Scientist: The surface this binder covers is a stretch of beta strands and flanking loops on a single-stranded DNA binding protein from leotiomyceta.

The target sequence is: MSSFMLRRALRTSAPIARTFSTSSPRSSFAKMTIVGRLADSPELQATSTGQEVLKYAVGTSSGRGESQKTNWFKVASFLPEGPQREFITSLDKGTLVYVEGEASYSKYSDKDGKEMQSLNLIQTKFEVLSPRKPAQ

The starting minibinder, 64 residues long, is: QSSRLRLFIDVFTFMFGAEQAADFMREFYRRNSHLLGPSSRPSSEAMARFFRAAMREYERRYQQ

The two are predicted to dock like this:
Amino acid sequence: MSSFMLRRALRTSAPIARTFSTSSPRSSFAKMTIVGRLADSPELQATSTGQEVLKYAVGTSSGRGESQKTNWFKVASFLPEGPQREFITSLDKGTLVYVEGEASYSKYSDKDGKEMQSLNLIQTKFEVLSPRKPAQ
Amino acid sequence: QSSRLRLFIDVFTFMFGAEQAADFMREFYRRNSHLLGPSSRPSSEAMARFFRAAMREYERRYQQ
């Protein structure tokens, strides 16, 4: 039994409990592993003070033929400057990658007002599984 | 500090796409920027931890 579940249960029984914490008193999270292909080359966004974030999207396909669907995952990576980040930014659309990260769910409306859903990840691990040139 | 806030807003908007995402991050940053520490250049880990905290709070506030 994890301690975070126990603390949550105890808090629902009393209205006056108060806690002090420099972190969340009960941390919930989702971790996800995806294997899929890059939608485009990852984009590096930097500030003038040197903070940088790498942004990319990964697609996974399910189904066959005309029932094939692609699910898109938006990923942000806070890797520091160095060879791994330079390697990732050099990757092309269609590269097969393995990504681990903390996941979050979002809904948004597209240009036509249709409700869309996506999973977002904060990268904790990244590996290339197979370089692949886009067919276009 | 305004460059850093801009970066977090841009990344958050990239991920969530919702109109309220920018205002949320601006408010979250104002209330919680101390979590990045006193340095003008927080570590990559501190930035990731800050962003993950923002994601969790956003999901709590705007889920169903």

How are its variants compared?

Colleague: Every structure and binding outcome here is a computed prediction, and none comes from an assay. Each round makes one or more substitutions in the incumbent, the best design so far, and compares the result with it.

Scientist: What does A18G do, in the loop after the binder's first helix?

Colleague: It comes out ahead and becomes the incumbent. The starting design cannot be placed reliably on the target, whereas this variant can, with G18 just grazing target Y108 and S109. So little contact hardly explains the gain; glycine may let the backbone turn more easily as the helix ends.

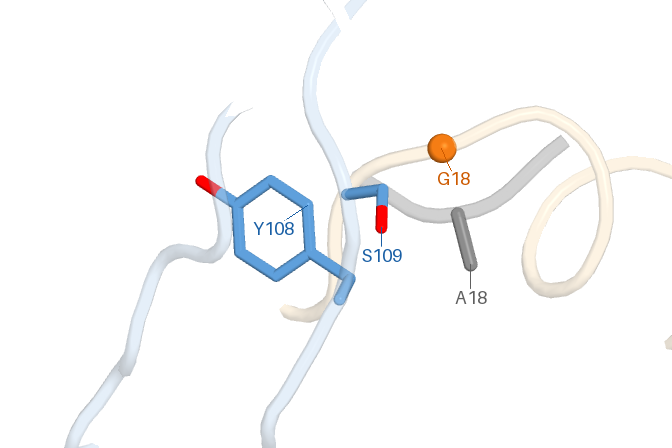
A18G near target Y108 and S109, with the old side chain in gray, the new in orange and target residues in blue. Here and below, any dashes link polar atoms that lie close in one sampled model; the text goes by what most predictions agree on, which may be fewer bonds.

Scientist: And F16D, in the first helix?

Colleague: That is far inferior by the score. Binder F16 rests against target S106, and with aspartate there is no dependable model of the complex. Trading an aromatic ring for a small charged group probably loses packing and makes the position costly to bury.

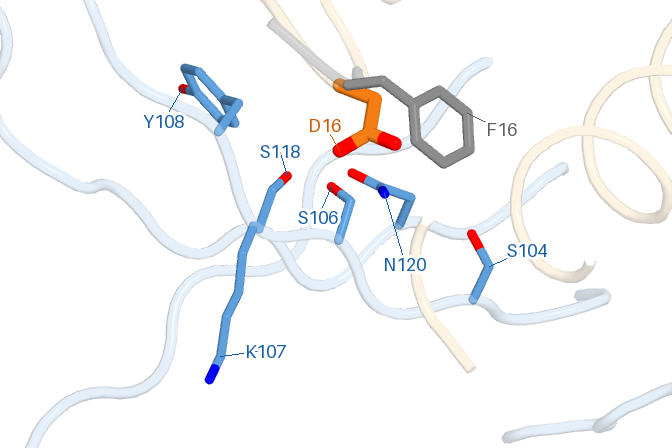
F16D laid onto the incumbent's pose, near target S106, Y108 and N120.

Scientist: What about D10N, in the same helix?

Colleague: The prediction is about level, so D10 stays. Its hydrogen bond to target Q45 becomes a packing contact with asparagine. Elsewhere, binder V11 meets target K55, and binder P42 replaces R4 against target Q51. The negative charge appears dispensable.

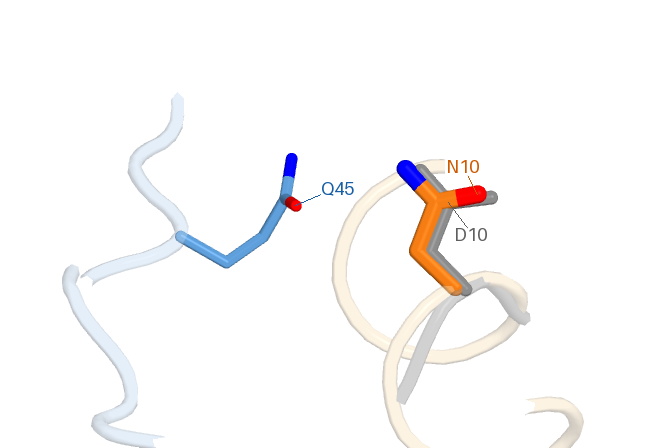
D10N beside target Q45.

Scientist: How does A48S fare, in the third helix?

Colleague: It is essentially tied by the score, and A48 remains. Both alanine and serine lie against target F78, suggesting that either small side chain fits. Binder M15 gains contact with target I122, while binder S44 loses target P80.

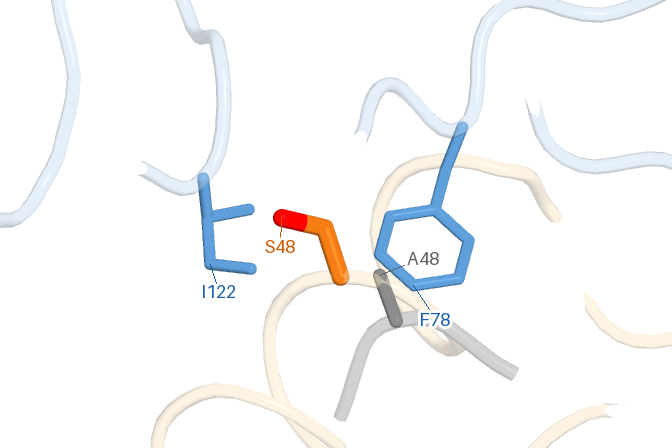
A48S with target F78 and I122.

Scientist: Further along that helix, what comes of M55Y?

Colleague: The calculation strongly disfavors it. Binder M55 nestles among target E102, S104 and I122, and the tyrosine variant has no reliable placement. Flexible methionine may follow this strand surface more easily than a rigid ring does.

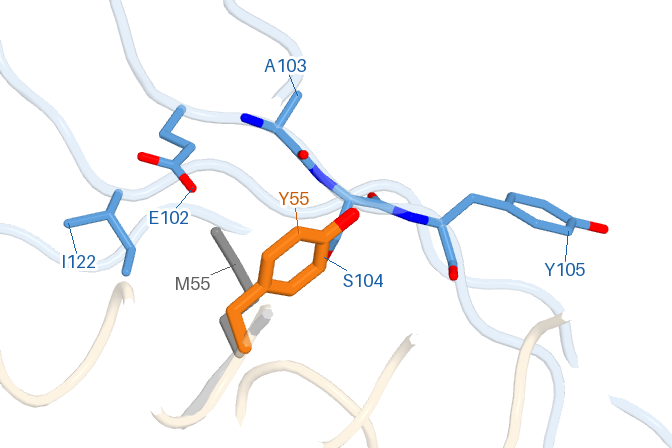
M55Y overlaid on the incumbent's pose, by target E102, S104 and I122.

Scientist: What about R41A, in the loop before the third helix?

Colleague: It comes out behind. Binder R41 lies against target G50 and hydrogen bonds to its backbone. Alanine's side chain has neither the reach nor a hydrogen bond donor, and the modelled complex becomes uncertain, so the arginine may help tether this loop.

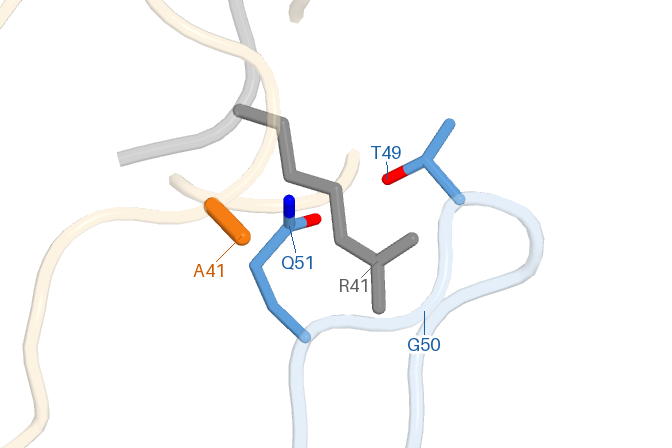
R41A near target T49, G50 and Q51.

Scientist: How does the pair F8Y/F14K do, in the first helix?

Colleague: It falls far behind, with no trustworthy placement. In the incumbent, F8 only brushes target F78, while F14 lies against target K55 and K74, its backbone hydrogen bonded to K74. A new lysine beside those two could be repelled, but this round cannot separate that from the added hydroxyl at position 8.

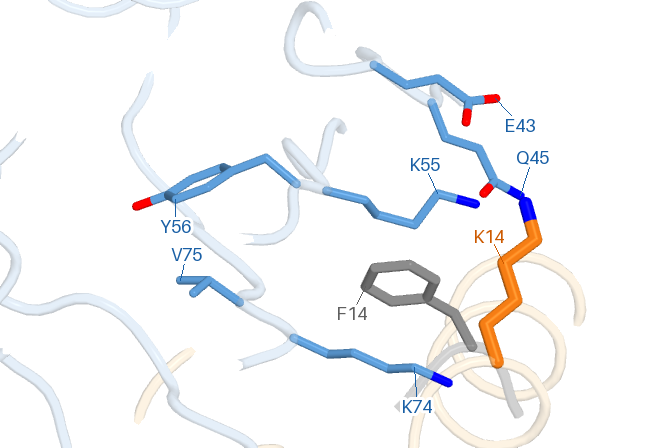
F14K laid onto the incumbent's pose, near target K55, Y56, K74 and V75.

Scientist: And F16N/M47W, in the first and third helices?

Colleague: By the score, that pair is far inferior. Binder F16 normally contacts target S106, and binder M47 contacts target Q51 and F78; the variant finds no convincing arrangement. Losing the ring at 16, crowding at 47, or both could be responsible.

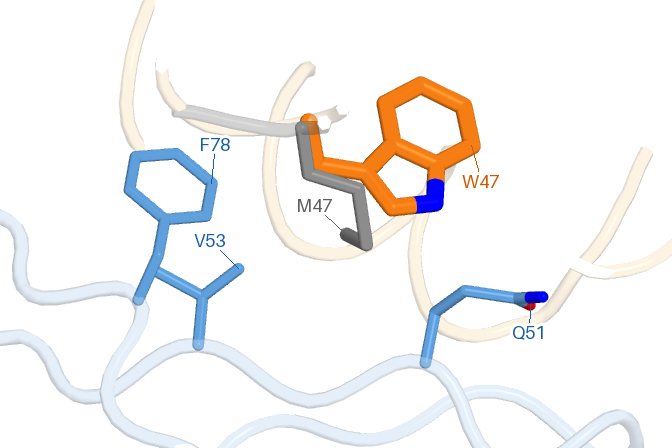
M47W overlaid on the incumbent's pose, with target Q51, V53 and F78.

Scientist: What happens with F14V alone?

Colleague: It is heavily disfavored, and the binder's position becomes uncertain. Valine is hydrophobic, but probably too short to cover the hydrocarbon stems of target K55 and K74 as phenylalanine does. Its branching close to the backbone also suits a helix less well.

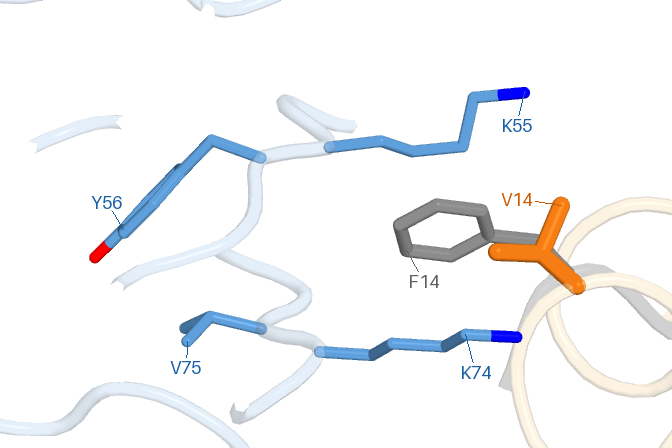
F14V laid onto the incumbent's pose, beside target K55 and K74.

Scientist: What about S3A, near the start of the first helix?

Colleague: The calculation has no real preference, so S3 stays. Either residue touches target T47. New hydrogen bonds join the backbone of binder S40 to target Q51, and binder R41 to the backbone of target T49, without any evident benefit.

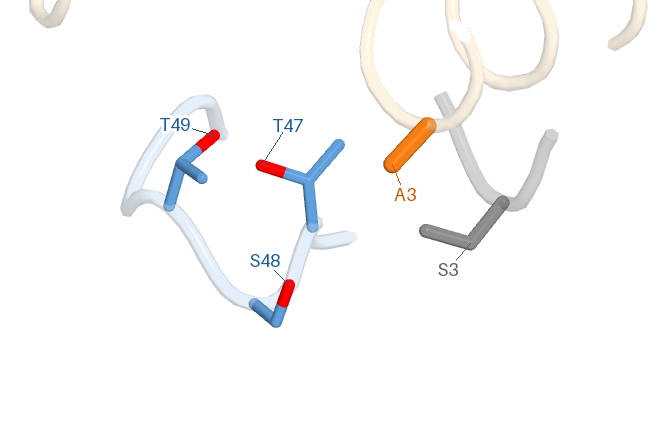
S3A with target T47, S48 and T49.

Scientist: How does R41E/S44L fare, where the loop meets the third helix?

Colleague: It lands far behind in the prediction, without a reliable complex. Binder R41 hydrogen bonds to the target backbone at G50, and binder S44 does so at F78 while touching target P80. Neither new side chain can donate a hydrogen bond, which may explain the loss, though leucine's share is unknown.

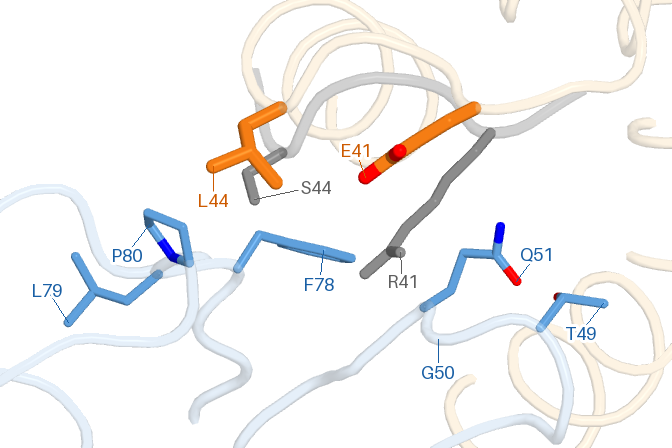
R41E/S44L overlaid on the incumbent's pose, near target G50, F78 and P80.

Scientist: What does F14W do?

Colleague: It is far superior by the score and joins A18G in the incumbent. Tryptophan keeps the contacts with target K55 and K74, including the backbone hydrogen bond, and extends to Y56 and V75. Binder M15 also gains target A76 and I122, and the backbone of binder S40 bonds to target Q51. Given the valine result, this patch seems to reward a broad aromatic face.

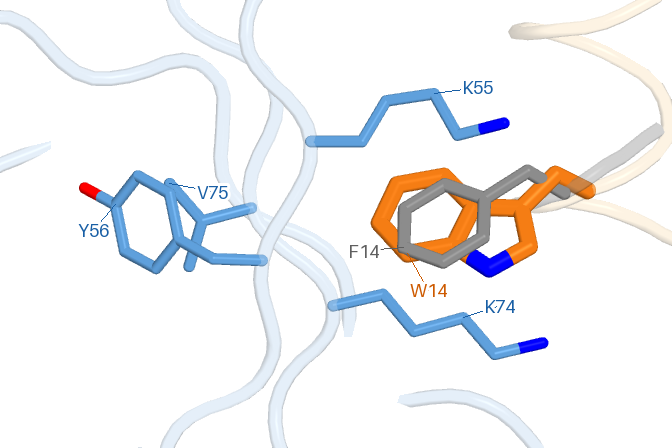
F14W among target K55, Y56, K74 and V75.

Scientist: And S44W, in the third helix?

Colleague: That is strongly disfavored by the calculation. Tryptophan lies against target F78 and P80 but gives up serine's hydrogen bond to the F78 backbone, and binder E59 loses contact with target S104. The bulk may shift the helix, in a spot apparently suited to a small polar residue.

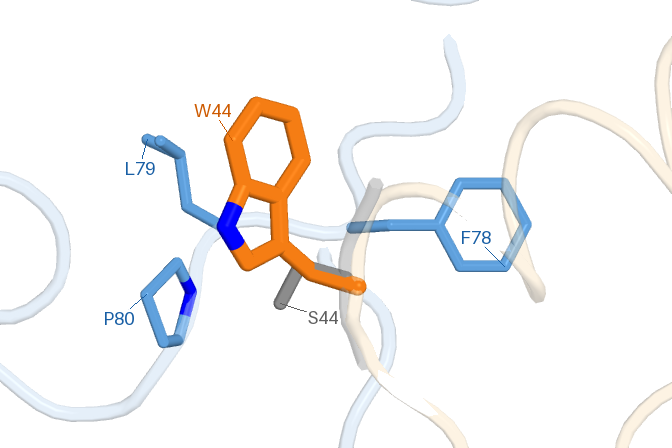
S44W beside target F78, L79 and P80.

Scientist: What comes of R52V, in the middle of that helix?

Colleague: The calculation favors it, and it is carried forward. Valine keeps arginine's packing against target E102 and I122 but loses the salt bridge to E102. Binder R56 gains hydrogen bonds to the target backbone at A30 and A103, while binder M15 gains target V75 and loses a backbone hydrogen bond to target S118. The smaller residue may give R56 room to settle.

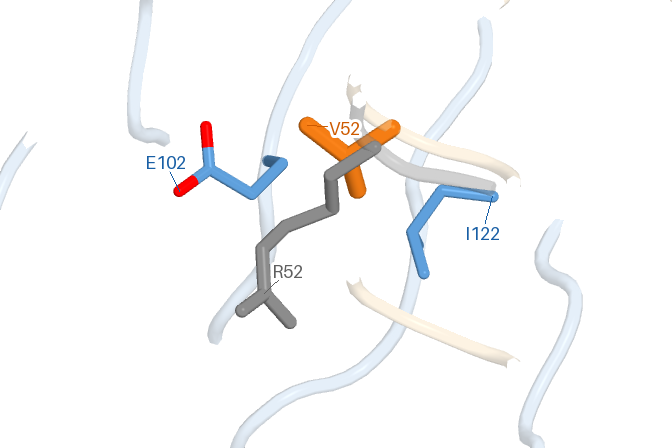
R52V with target E102 and I122.

Scientist: How about S44A/R56E, both in the third helix?

Colleague: The pair is inferior by the score. Alanine touches target L79 and P80 but lacks serine's bond to the F78 backbone. Glutamate forfeits arginine's bonds to target A30 and A103 and its salt bridge with E102. It pairs with target R26 instead, but sits near the like charge of E102. Either substitution could contribute.

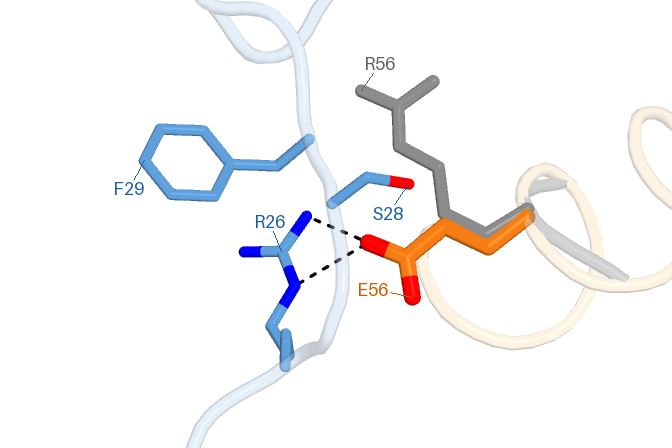
R56E near target R26, S28 and F29, with the earlier binder laid onto the new pose.

Scientist: Back in the first helix, what about S3P/R4L?

Colleague: It comes out ahead, and both substitutions enter the incumbent. Proline keeps the contact with target T47 and adds T49, while leucine lies against target Q51 as arginine did. Proline is often tolerated in a helix's first turn, and leucine offers uncharged packing, but neither can be credited alone.

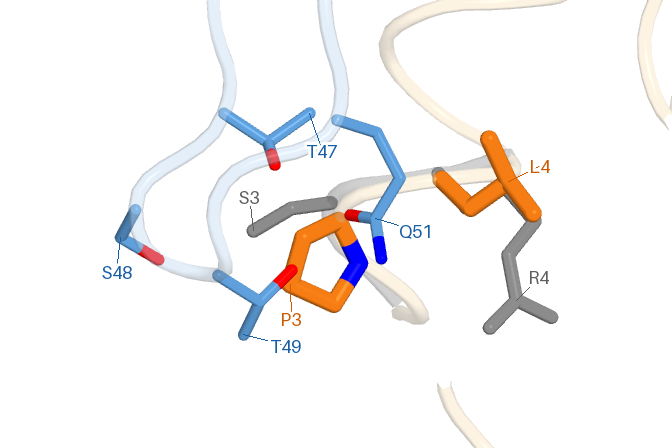
S3P/R4L with target T47, S48, T49 and Q51.

Scientist: What does G17P/R56I do, in a loop and the third helix?

Colleague: The prediction puts it far behind. Proline makes fuller contact with target Y108 than glycine does, but isoleucine only skims target S28. Gone are arginine's contact with target F29, its bonds to A30 and A103, and its salt bridge with E102. That loss is a plausible cause, though proline may also strain the loop.

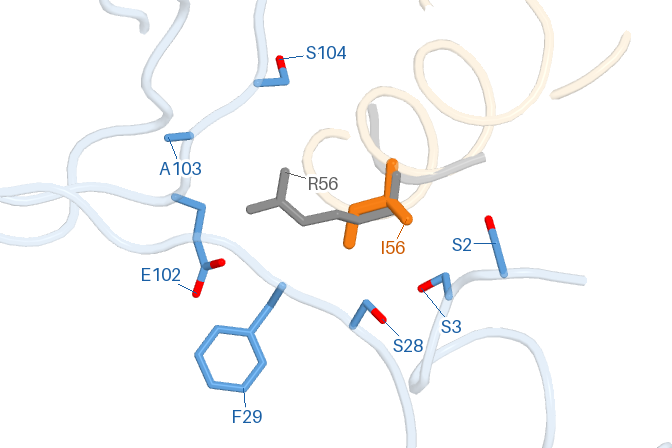
R56I near target S28, F29, E102 and A103.

Scientist: And M55Y, on the present incumbent?

Colleague: It is disfavored, so M55 stays. This time tyrosine is placed, keeping methionine's contacts, adding target A103 and N120, and hydrogen bonding to the target backbone at E102, S104 and N120. However, binder P3, F8 and M15 lose target T49, F78 and I122, respectively. Accommodating the ring may cost the first helix its fit.

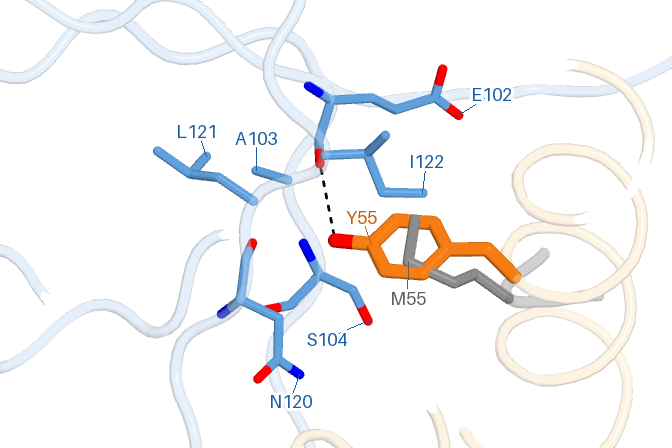
M55Y among target E102, A103, S104, N120 and I122.

Scientist: Which design ranks highest overall?

Colleague: The one carrying S3P/R4L/F14W/A18G/R52V. It is far superior to the start by the score, and its interface is predicted with confidence.

Its sequence is: QSPLLRLFIDVFTWMFGGEQAADFMREFYRRNSHLLGPSSRPSSEAMARFFVAAMREYERRYQQ

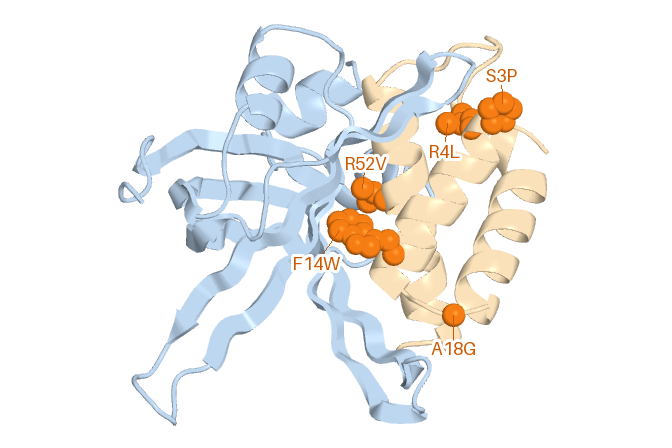
The final complex, with the target in pale blue, the binder in pale orange and side chains that differ from the start as orange spheres.

Scientist: What does this target want from a binder, then?

Colleague: The predictions favor two helices laying largely hydrophobic faces across the strands. On the first, they favor a broad aromatic at position 14, ideally tryptophan, against target K55, K74 and V75, and phenylalanine at 16 against target S106. Binder L7, V11 and M15 extend that face in the model, though no round varies them. P3 and L4 are favored as a pair, and glycine at 18 in the following loop.

On the third helix, binder M47, A48 and F51 gather around target F78. Compact valine at 52 and flexible methionine at 55 are preferred against target E102 and I122. The predictions also favor keeping hydrogen bond donors: a small serine at 44 for the target's F78 backbone, and probably arginine at 56 for target E102 and the nearby backbone, although 56 changes only in pairs. Arginine is preferred to alanine at loop position 41, even though it is not among the final contacts.

What the predictions disfavor is a small residue at 14, aspartate at 16, bulk at 44 and tyrosine at 55. Like charges near target K55, K74 or E102 are suspect too. Added contacts alone are a poor guide, since a side chain can gain them locally while the rest of the interface loses its fit.